# Reshaping a minibinder for a lipocalin-like protein

The target was a lipocalin-like domain-containing protein from Bacteroidales.

Target sequence: MKKFLCFSLILLAFACASDPQKEMEKTIVGEWCNPYTYQSTGELKGFHFKKGGDCEAINIPSLELKSWEIKDGYLIVKGQEVAEDGTKEVYETKERIGLLTRDSLSLVVQEANPRLAFLYINAKKLKK

Starting binder: SIQAMIYILIDKVAKHLEEKGLDDDDDISGAFIFMTDDNIFVIVALKDGEYIIYNLYKDGKITIEYTDDPVYRELMKLYKDDKKAQ

Co-folded model of the target and the binder:
Amino acid sequence: MKKFLCFSLILLAFACASDPQKEMEKTIVGEWCNPYTYQSTGELKGFHFKKGGDCEAINIPSLELKSWEIKDGYLIVKGQEVAEDGTKEVYETKERIGLLTRDSLSLVVQEANPRLAFLYINAKKLKK
Amino acid sequence: SIQAMIYILIDKVAKHLEEKGLDDDDDISGAFIFMTDDNIFVIVALKDGEYIIYNLYKDGKITIEYTDDPVYRELMKLYKDDKKAQ
């Protein structure tokens, strides 16, 4: 391998280095489910975050979700909540991402109480 | 709204822990909130291996239960294993 080809490969490796936000955006794509509901009922209930920013609720008929994005370490989810009488209301959450691994997603409810979080587990891990 | 119910429950949890003299750093190893179709609840894991379960139901009723049921230990294991890997 010639010296200038090695130098070019090093530059390509630098260009492929991910930043923290892009890593979170890759990792959060998937199905994230309430582990308590799964242990209790066998049902997968949660969120499907799709590549490109679309999202759907999993087995939560009262939620008609539309989009997700990550901004400044917050997960923003938008859509509509369908009330018992069929009325649709704006649904929008903005929650700080606490833990995000291949297997776990935690969403901090209050900044003042960062130890309290929603916990979701990747559906692939739950099904094992 | 769902968010209003969440804050009502969190406020009750905080007041109850204070009333019982349970300190976040000395007595509590973790806390998680979950939603189901029927309720919102908080699991507070105590360092002695017990759990306090706070439920808020659709009708506004709040219940408090102390338990050592292994189902909560298994649930918390998922979080602890992933936190060690960070």
């Amino acid at each position: 391998m010639k010296k200038f080809l090695c130098f070019s490969l090093i530059l390509l490796a630098f260009a492929c280095a991910s930043d923290p936000q892009k890593e979170m955006e890759k990792t959060i794509v998937g199905e994230w489910c309430n582990p308590y509901t799964y242990q209790s009922t066998g049902e997968l209930k949660g969120f499907h975050f799709k590549k490109g920013g679309d999202c759907e609720a999993i087995n939560i008929p009262s939620l008609e979700l539309k989009s997700w994005e990550i901004k400044d370490g917050y997960l923003i989810v938008k859509g509509q909540e369908v009330a018992e009488d069929g009325t649709k209301e704006v649904y929008e959450t903005k929650e700080r991402i606490g833990l995000l691994t291949r297997d776990s997603l935690s969403l901090v409810v209050q900044e003042a109480n960062p130890r309290l979080a929603f916990l979701y587990i990747n559906a692939k891990k739950l099904k094992k | 709204s769902i968010q209003a119910m969440i804050y009502i429950l969190i406020d009750k949890v905080a007041k109850h822990l204070e009333e019982k003299g349970l300190d976040d750093d000395d007595d509590i190893s973790g806390a998680f909130i979950f939603m189901t179709d029927d309720n919102i609840f908080v699991i507070v894991a105590l360092k002695d291996g017990e759990y306090i379960i706070y439920n808020l139901y659709k009708d506004g009723k709040i219940t408090i239960e102390y338990t050592d049921d292994p189902v909560y230990r298994e649930l918390m294991k998922l979080y602890k294993d992933d936190k060690k890997a960070q």

All structures and effects here were computed rather than measured, with each effect coming from a comparison of predicted interfaces.

## 1. G30V + F32Y

Together, these changes left predicted binding about level. On the binder's first strand, Y32 kept the phenylalanine's contact with target L119 and added A117, while V30 found no consistent partner. The starting design remained the current lead.

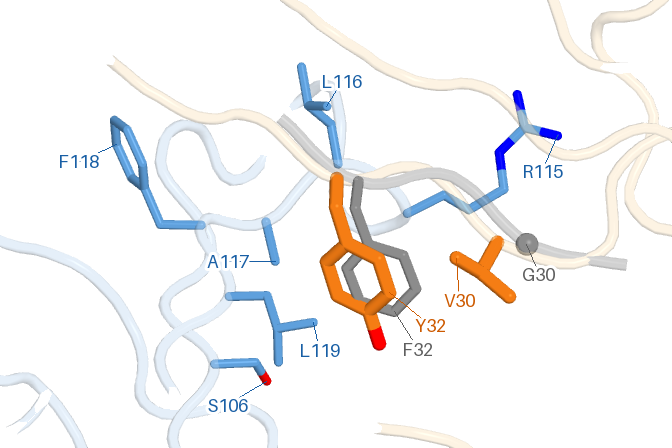
G30V + F32Y near target R115, A117 and L119, with old side chains gray, new ones orange and target residues blue. Here and below, any dashes link polar atoms that lie close in one sampled model; a bond that most other predictions lack is treated as absent in the text.

## 2. I10A

I10A brought a predicted gain and became the current lead. In the binder's first helix, isoleucine had rested against target V109, Q110 and L116, whereas alanine only grazed Q110, N113 and L116. A smaller side chain may have let the helix settle more comfortably.

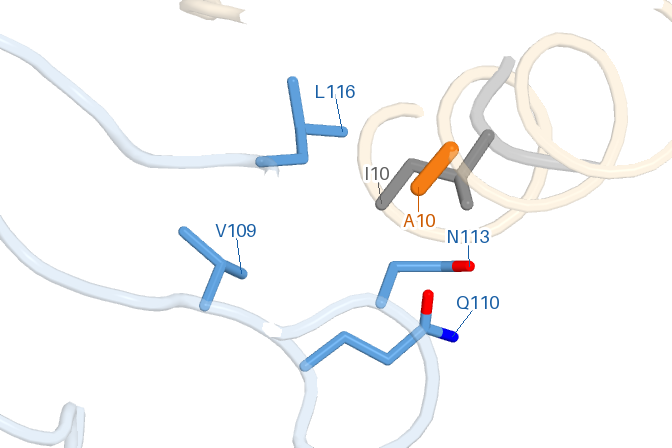
I10A beside target V109, Q110, N113 and L116.

## 3. I33T

The modelled interaction got much weaker with I33T. Threonine kept this strand position's backbone hydrogen bond to target A117 and still touched L116 and F118, but binder A31 lost its own bond to A117. A hydroxyl probably suited this greasy patch poorly.

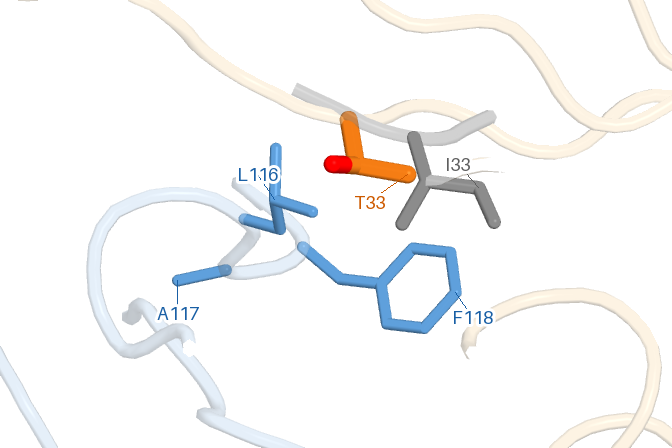
I33T with target L116, A117 and F118.

## 4. D23Y + G30F

This pair was predicted to boost binding, and both changes entered the current lead. Binder loop residue D23 had only brushed target R115, while tyrosine hydrogen-bonded to N113. F30 had no lasting target contact, but neither change was tested alone, so the credit could not be divided.

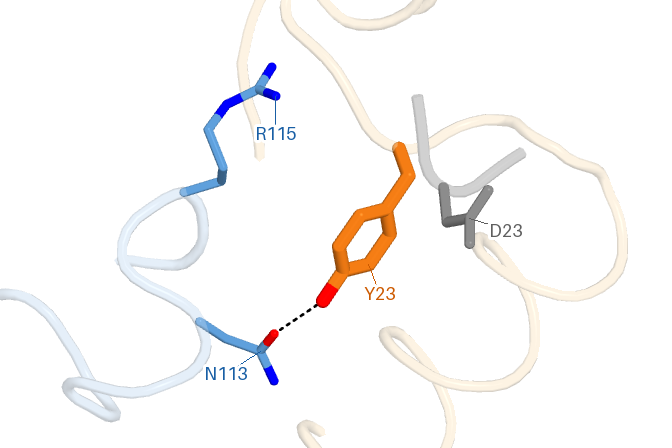
D23Y near target N113 and R115.

## 5. Q3M + L75V + K83R

The result was a predicted loss. In the binder's second helix, V75 met target P35, Y36 and Q39 as leucine had, but neighboring M76 left target L119. M3 and R83, at previously unengaged positions, only skimmed target V109 and L99, respectively.

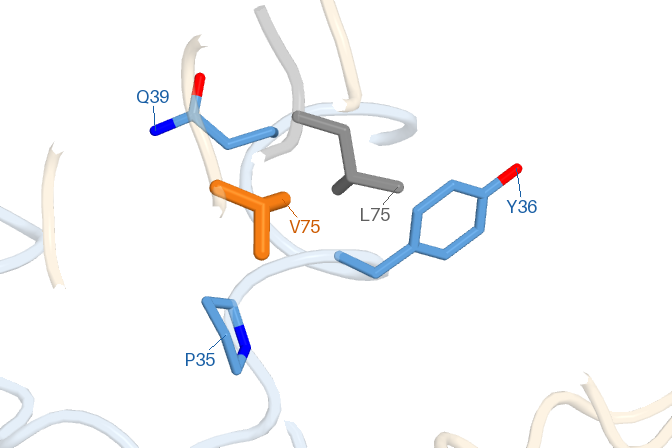
L75V against target P35, Y36 and Q39.

## 6. F32M + V71L

These changes were predicted to diminish binding sharply. Methionine at binder position 32 held on to target L119 but gave up A117, while L71 in the second helix gained packing against target Y36 and Q39. A flat ring may have suited position 32 better, though V71L could also have been responsible.

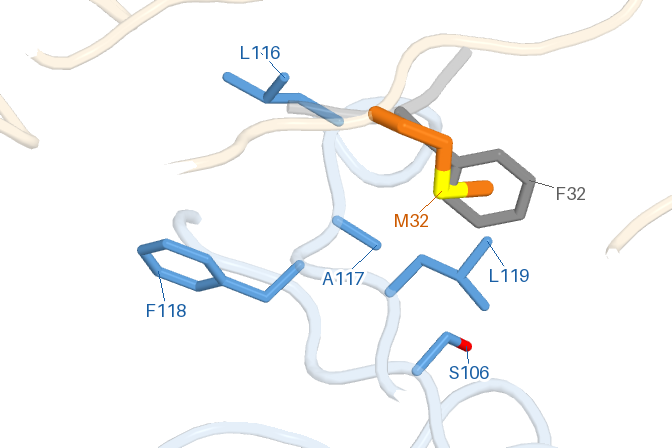
F32M near target A117 and L119.

## 7. D82L

D82L weakened the modelled interaction. The aspartate in the binder's second helix had hydrogen-bonded to target T101 and S104, despite lying near the negative D103. Leucine touched D103, S104 and I121 but could not make those bonds, which apparently mattered more than removing the repulsion.

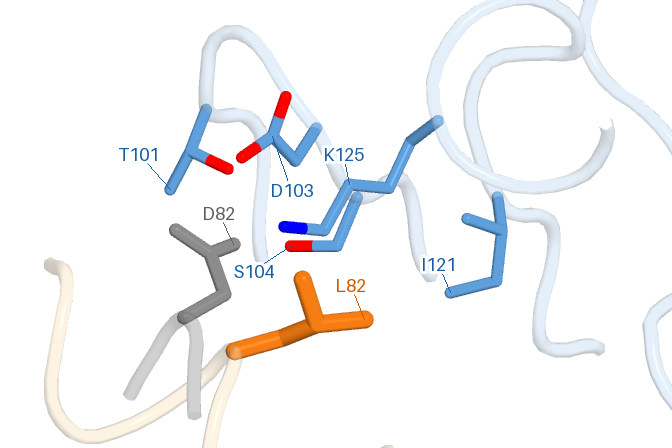
D82L among target T101, D103, S104 and I121.

## 8. A14I + L75V

A predicted loss followed these changes. I14, in the binder's first helix, pressed against target N113, which alanine had scarcely reached. V75 kept the leucine's partners, while binder M76 again lost target L119.

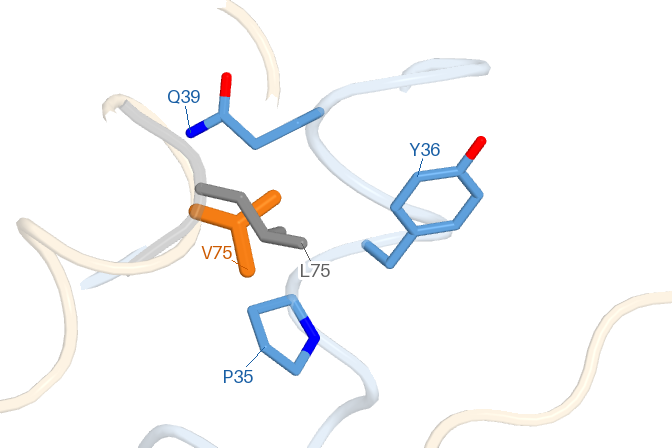
L75V beside target P35, Y36 and Q39.

## 9. L75V

On its own, L75V was predicted to diminish binding, so it could have accounted for the losses in variants 5 and 8. Target P35, Y36 and Q39 stayed in contact, and binder M76 once more left L119. Shorter, beta-branched valine is less comfortable in helices than leucine and may have altered how this one sat.

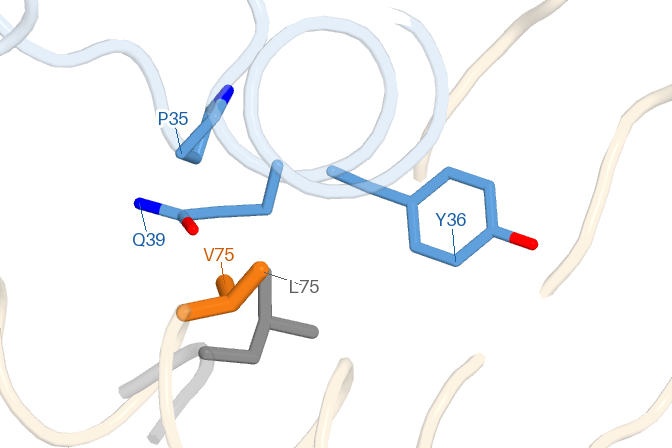
L75V with target P35, Y36 and Q39.

## 10. D24E + E74F

This combination produced a large predicted loss. Binder loop residue E24 engaged target R115 more closely than aspartate had, and F74 leaned on target Q39, which glutamate had only grazed. Along the binder's second helix, however, L75 lost Q39, and M76 and Y79 lost L119, suggesting that the ring disturbed existing packing.

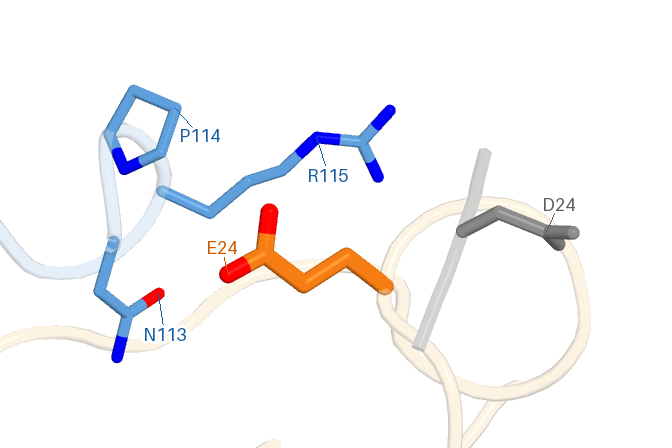
D24E near target N113, P114 and R115.

## 11. Q86T

The modelled interaction got weaker with Q86T. The binder's last residue touched target T101 both before and after. A distant salt bridge between binder D25 and target R115 disappeared, but the local contacts offered no explanation.

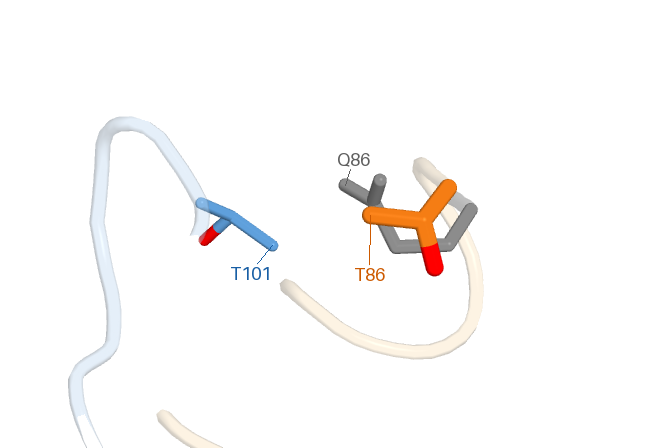
Q86T next to target T101.

## 12. F41Y + L75N + D82A

Predicted binding fell steeply. On the binder's second strand, Y41 traded packing against target Y36 for a hydrogen bond to N34. N75 lost target Q39, and A82 gave up the hydrogen bonds to T101 and S104. Any of these could have contributed.

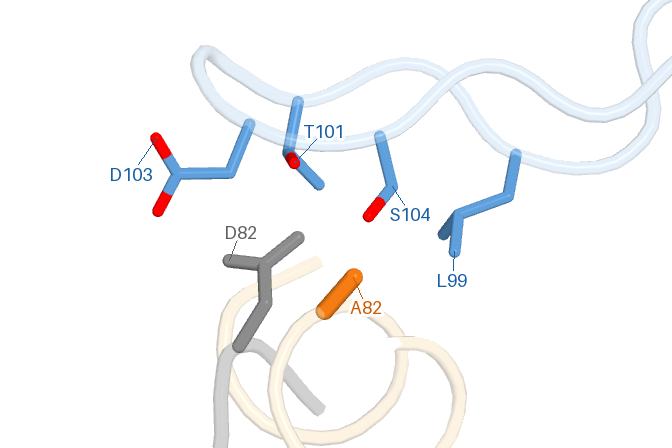
D82A near target L99, T101, D103 and S104.

## 13. F34W

F34W gave a predicted loss. Tryptophan kept this strand position's contacts with target P35, Y36 and L119, adding N34 and a hydrogen bond to the L119 backbone. Yet binder M76 lost L119 and D25 lost its salt bridge to R115, so the larger ring may have nudged the binder out of place.

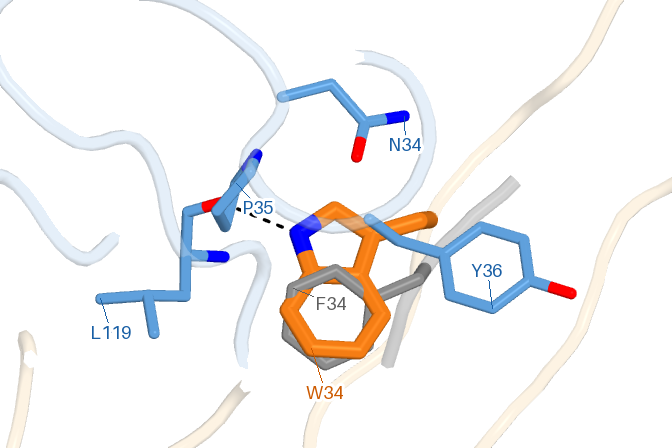
F34W among target N34, P35, Y36 and L119.

## 14. Y7M + S29D + T36L

The modelled interaction got stronger, and this variant became the current lead. Binder loop residue L36 extended threonine's contact with target Y36 to T37 and T41. M7 kept tyrosine's partners, target V109 and Q110, while position 29 stayed unengaged. The broader leucine packing was a plausible cause, though never isolated.

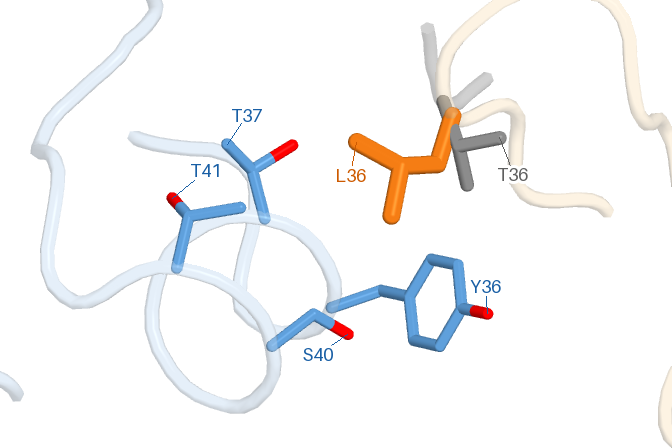
T36L against target Y36, T37, S40 and T41.

## 15. Q3M

Q3M made no appreciable difference to predicted binding and was not kept. Neither glutamine nor methionine at this spot in the binder's first helix held a consistent target contact.

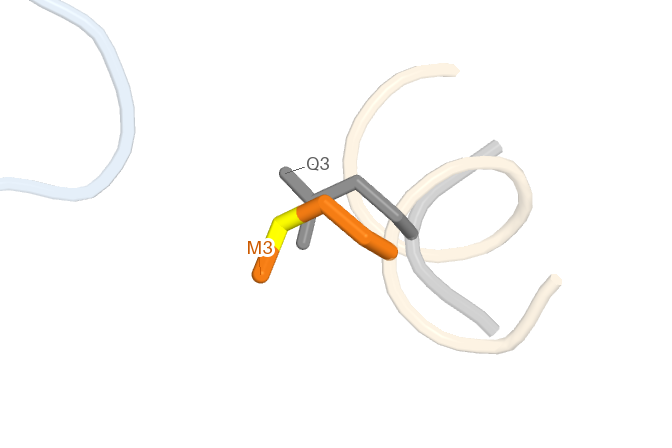
Q3M, with no target residue close enough to draw.

## 16. D24E + I33D

A large predicted loss came with this pair. Binder E24, like aspartate, only brushed target R115. D33 kept the backbone bond to target A117 and contact with F118 but lost L116, and binder A31 lost its bond to A117. As with threonine, polarity at position 33 was the likely problem.

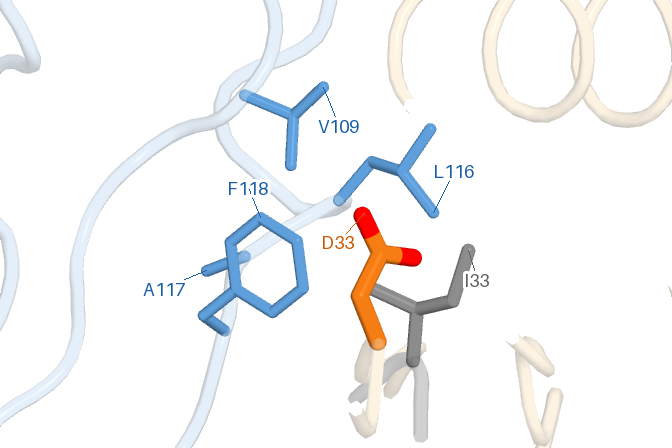
I33D near target V109, L116, A117 and F118.

## 17. E74Y

E74Y alone was predicted to diminish binding greatly. Tyrosine lay against target Q39, which glutamate had hardly reached, but binder V71 lost its backbone hydrogen bond to Q39, and L78 left target I121 and K125. Echoing variant 10, an aromatic ring here seemed to unsettle the second helix.

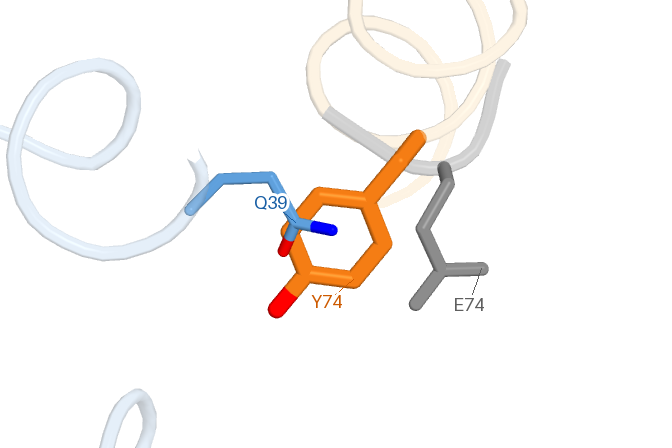
E74Y beside target Q39.

## 18. F41M

F41M yielded a predicted gain and became the current lead. Like phenylalanine, methionine rested on target Y36, while farther away binder I2 gained contacts with target E81 and Y91. The flexible side chain may have allowed a better overall fit, although the local contacts did not reveal why.

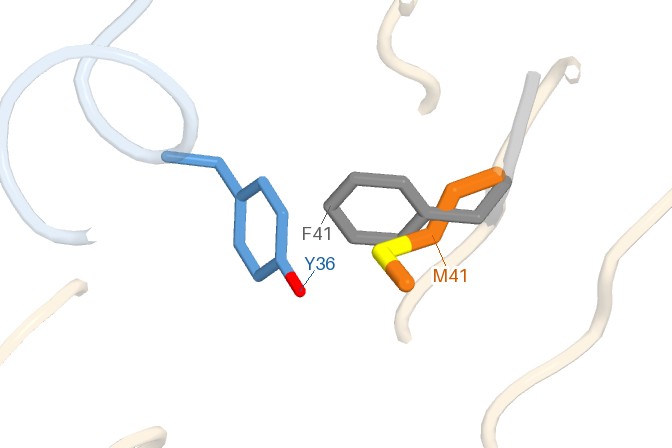
F41M at target Y36, with the old binder laid onto the new pose.

## What the predictions favor

The best design overall carried Y7M + I10A + D23Y + S29D + G30F + T36L + F41M. Its interface was confidently modelled, and its predicted binding was far stronger than the start's.

Final binder: SIQAMIMILADKVAKHLEEKGLYDDDDIDFAFIFMLDDNIMVIVALKDGEYIIYNLYKDGKITIEYTDDPVYRELMKLYKDDKKAQ

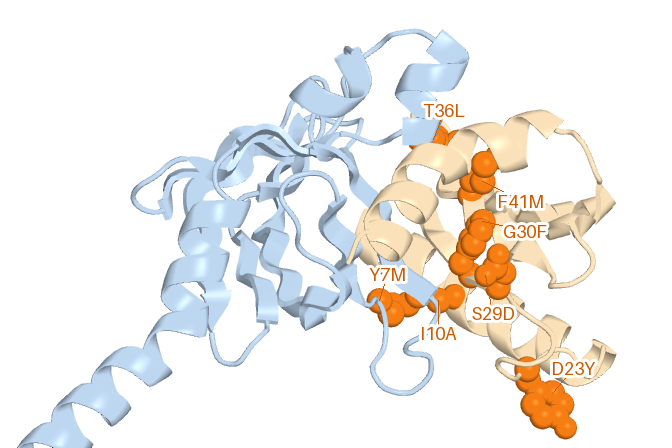
The final complex, with the target pale blue, the binder pale orange and side chains that differ from the start as orange spheres.

The predictions favored a binder strand whose A31 and I33 made backbone hydrogen bonds to target A117, flanked by hydrophobic packing on target L116, F118 and L119. Isoleucine suited binder position 33 better than polar residues, and variants with a ring at 32 fared better than the one without.

Around target P35 and Y36, the favored binder side chains were nonpolar and well sized: phenylalanine rather than tryptophan at 34, methionine at 41, leucine rather than valine at 75, and possibly leucine at 36. Near target V109 and Q110, a small alanine at binder position 10 beat isoleucine.

At the polar edges, the models favored keeping binder D82 for hydrogen bonds to target T101 and S104, along with Q86 beside T101, and the final design retained the salt bridge from binder D25 to target R115. They argued against aromatic rings at binder position 74 and, more broadly, against extra local contacts that came at the cost of packing elsewhere.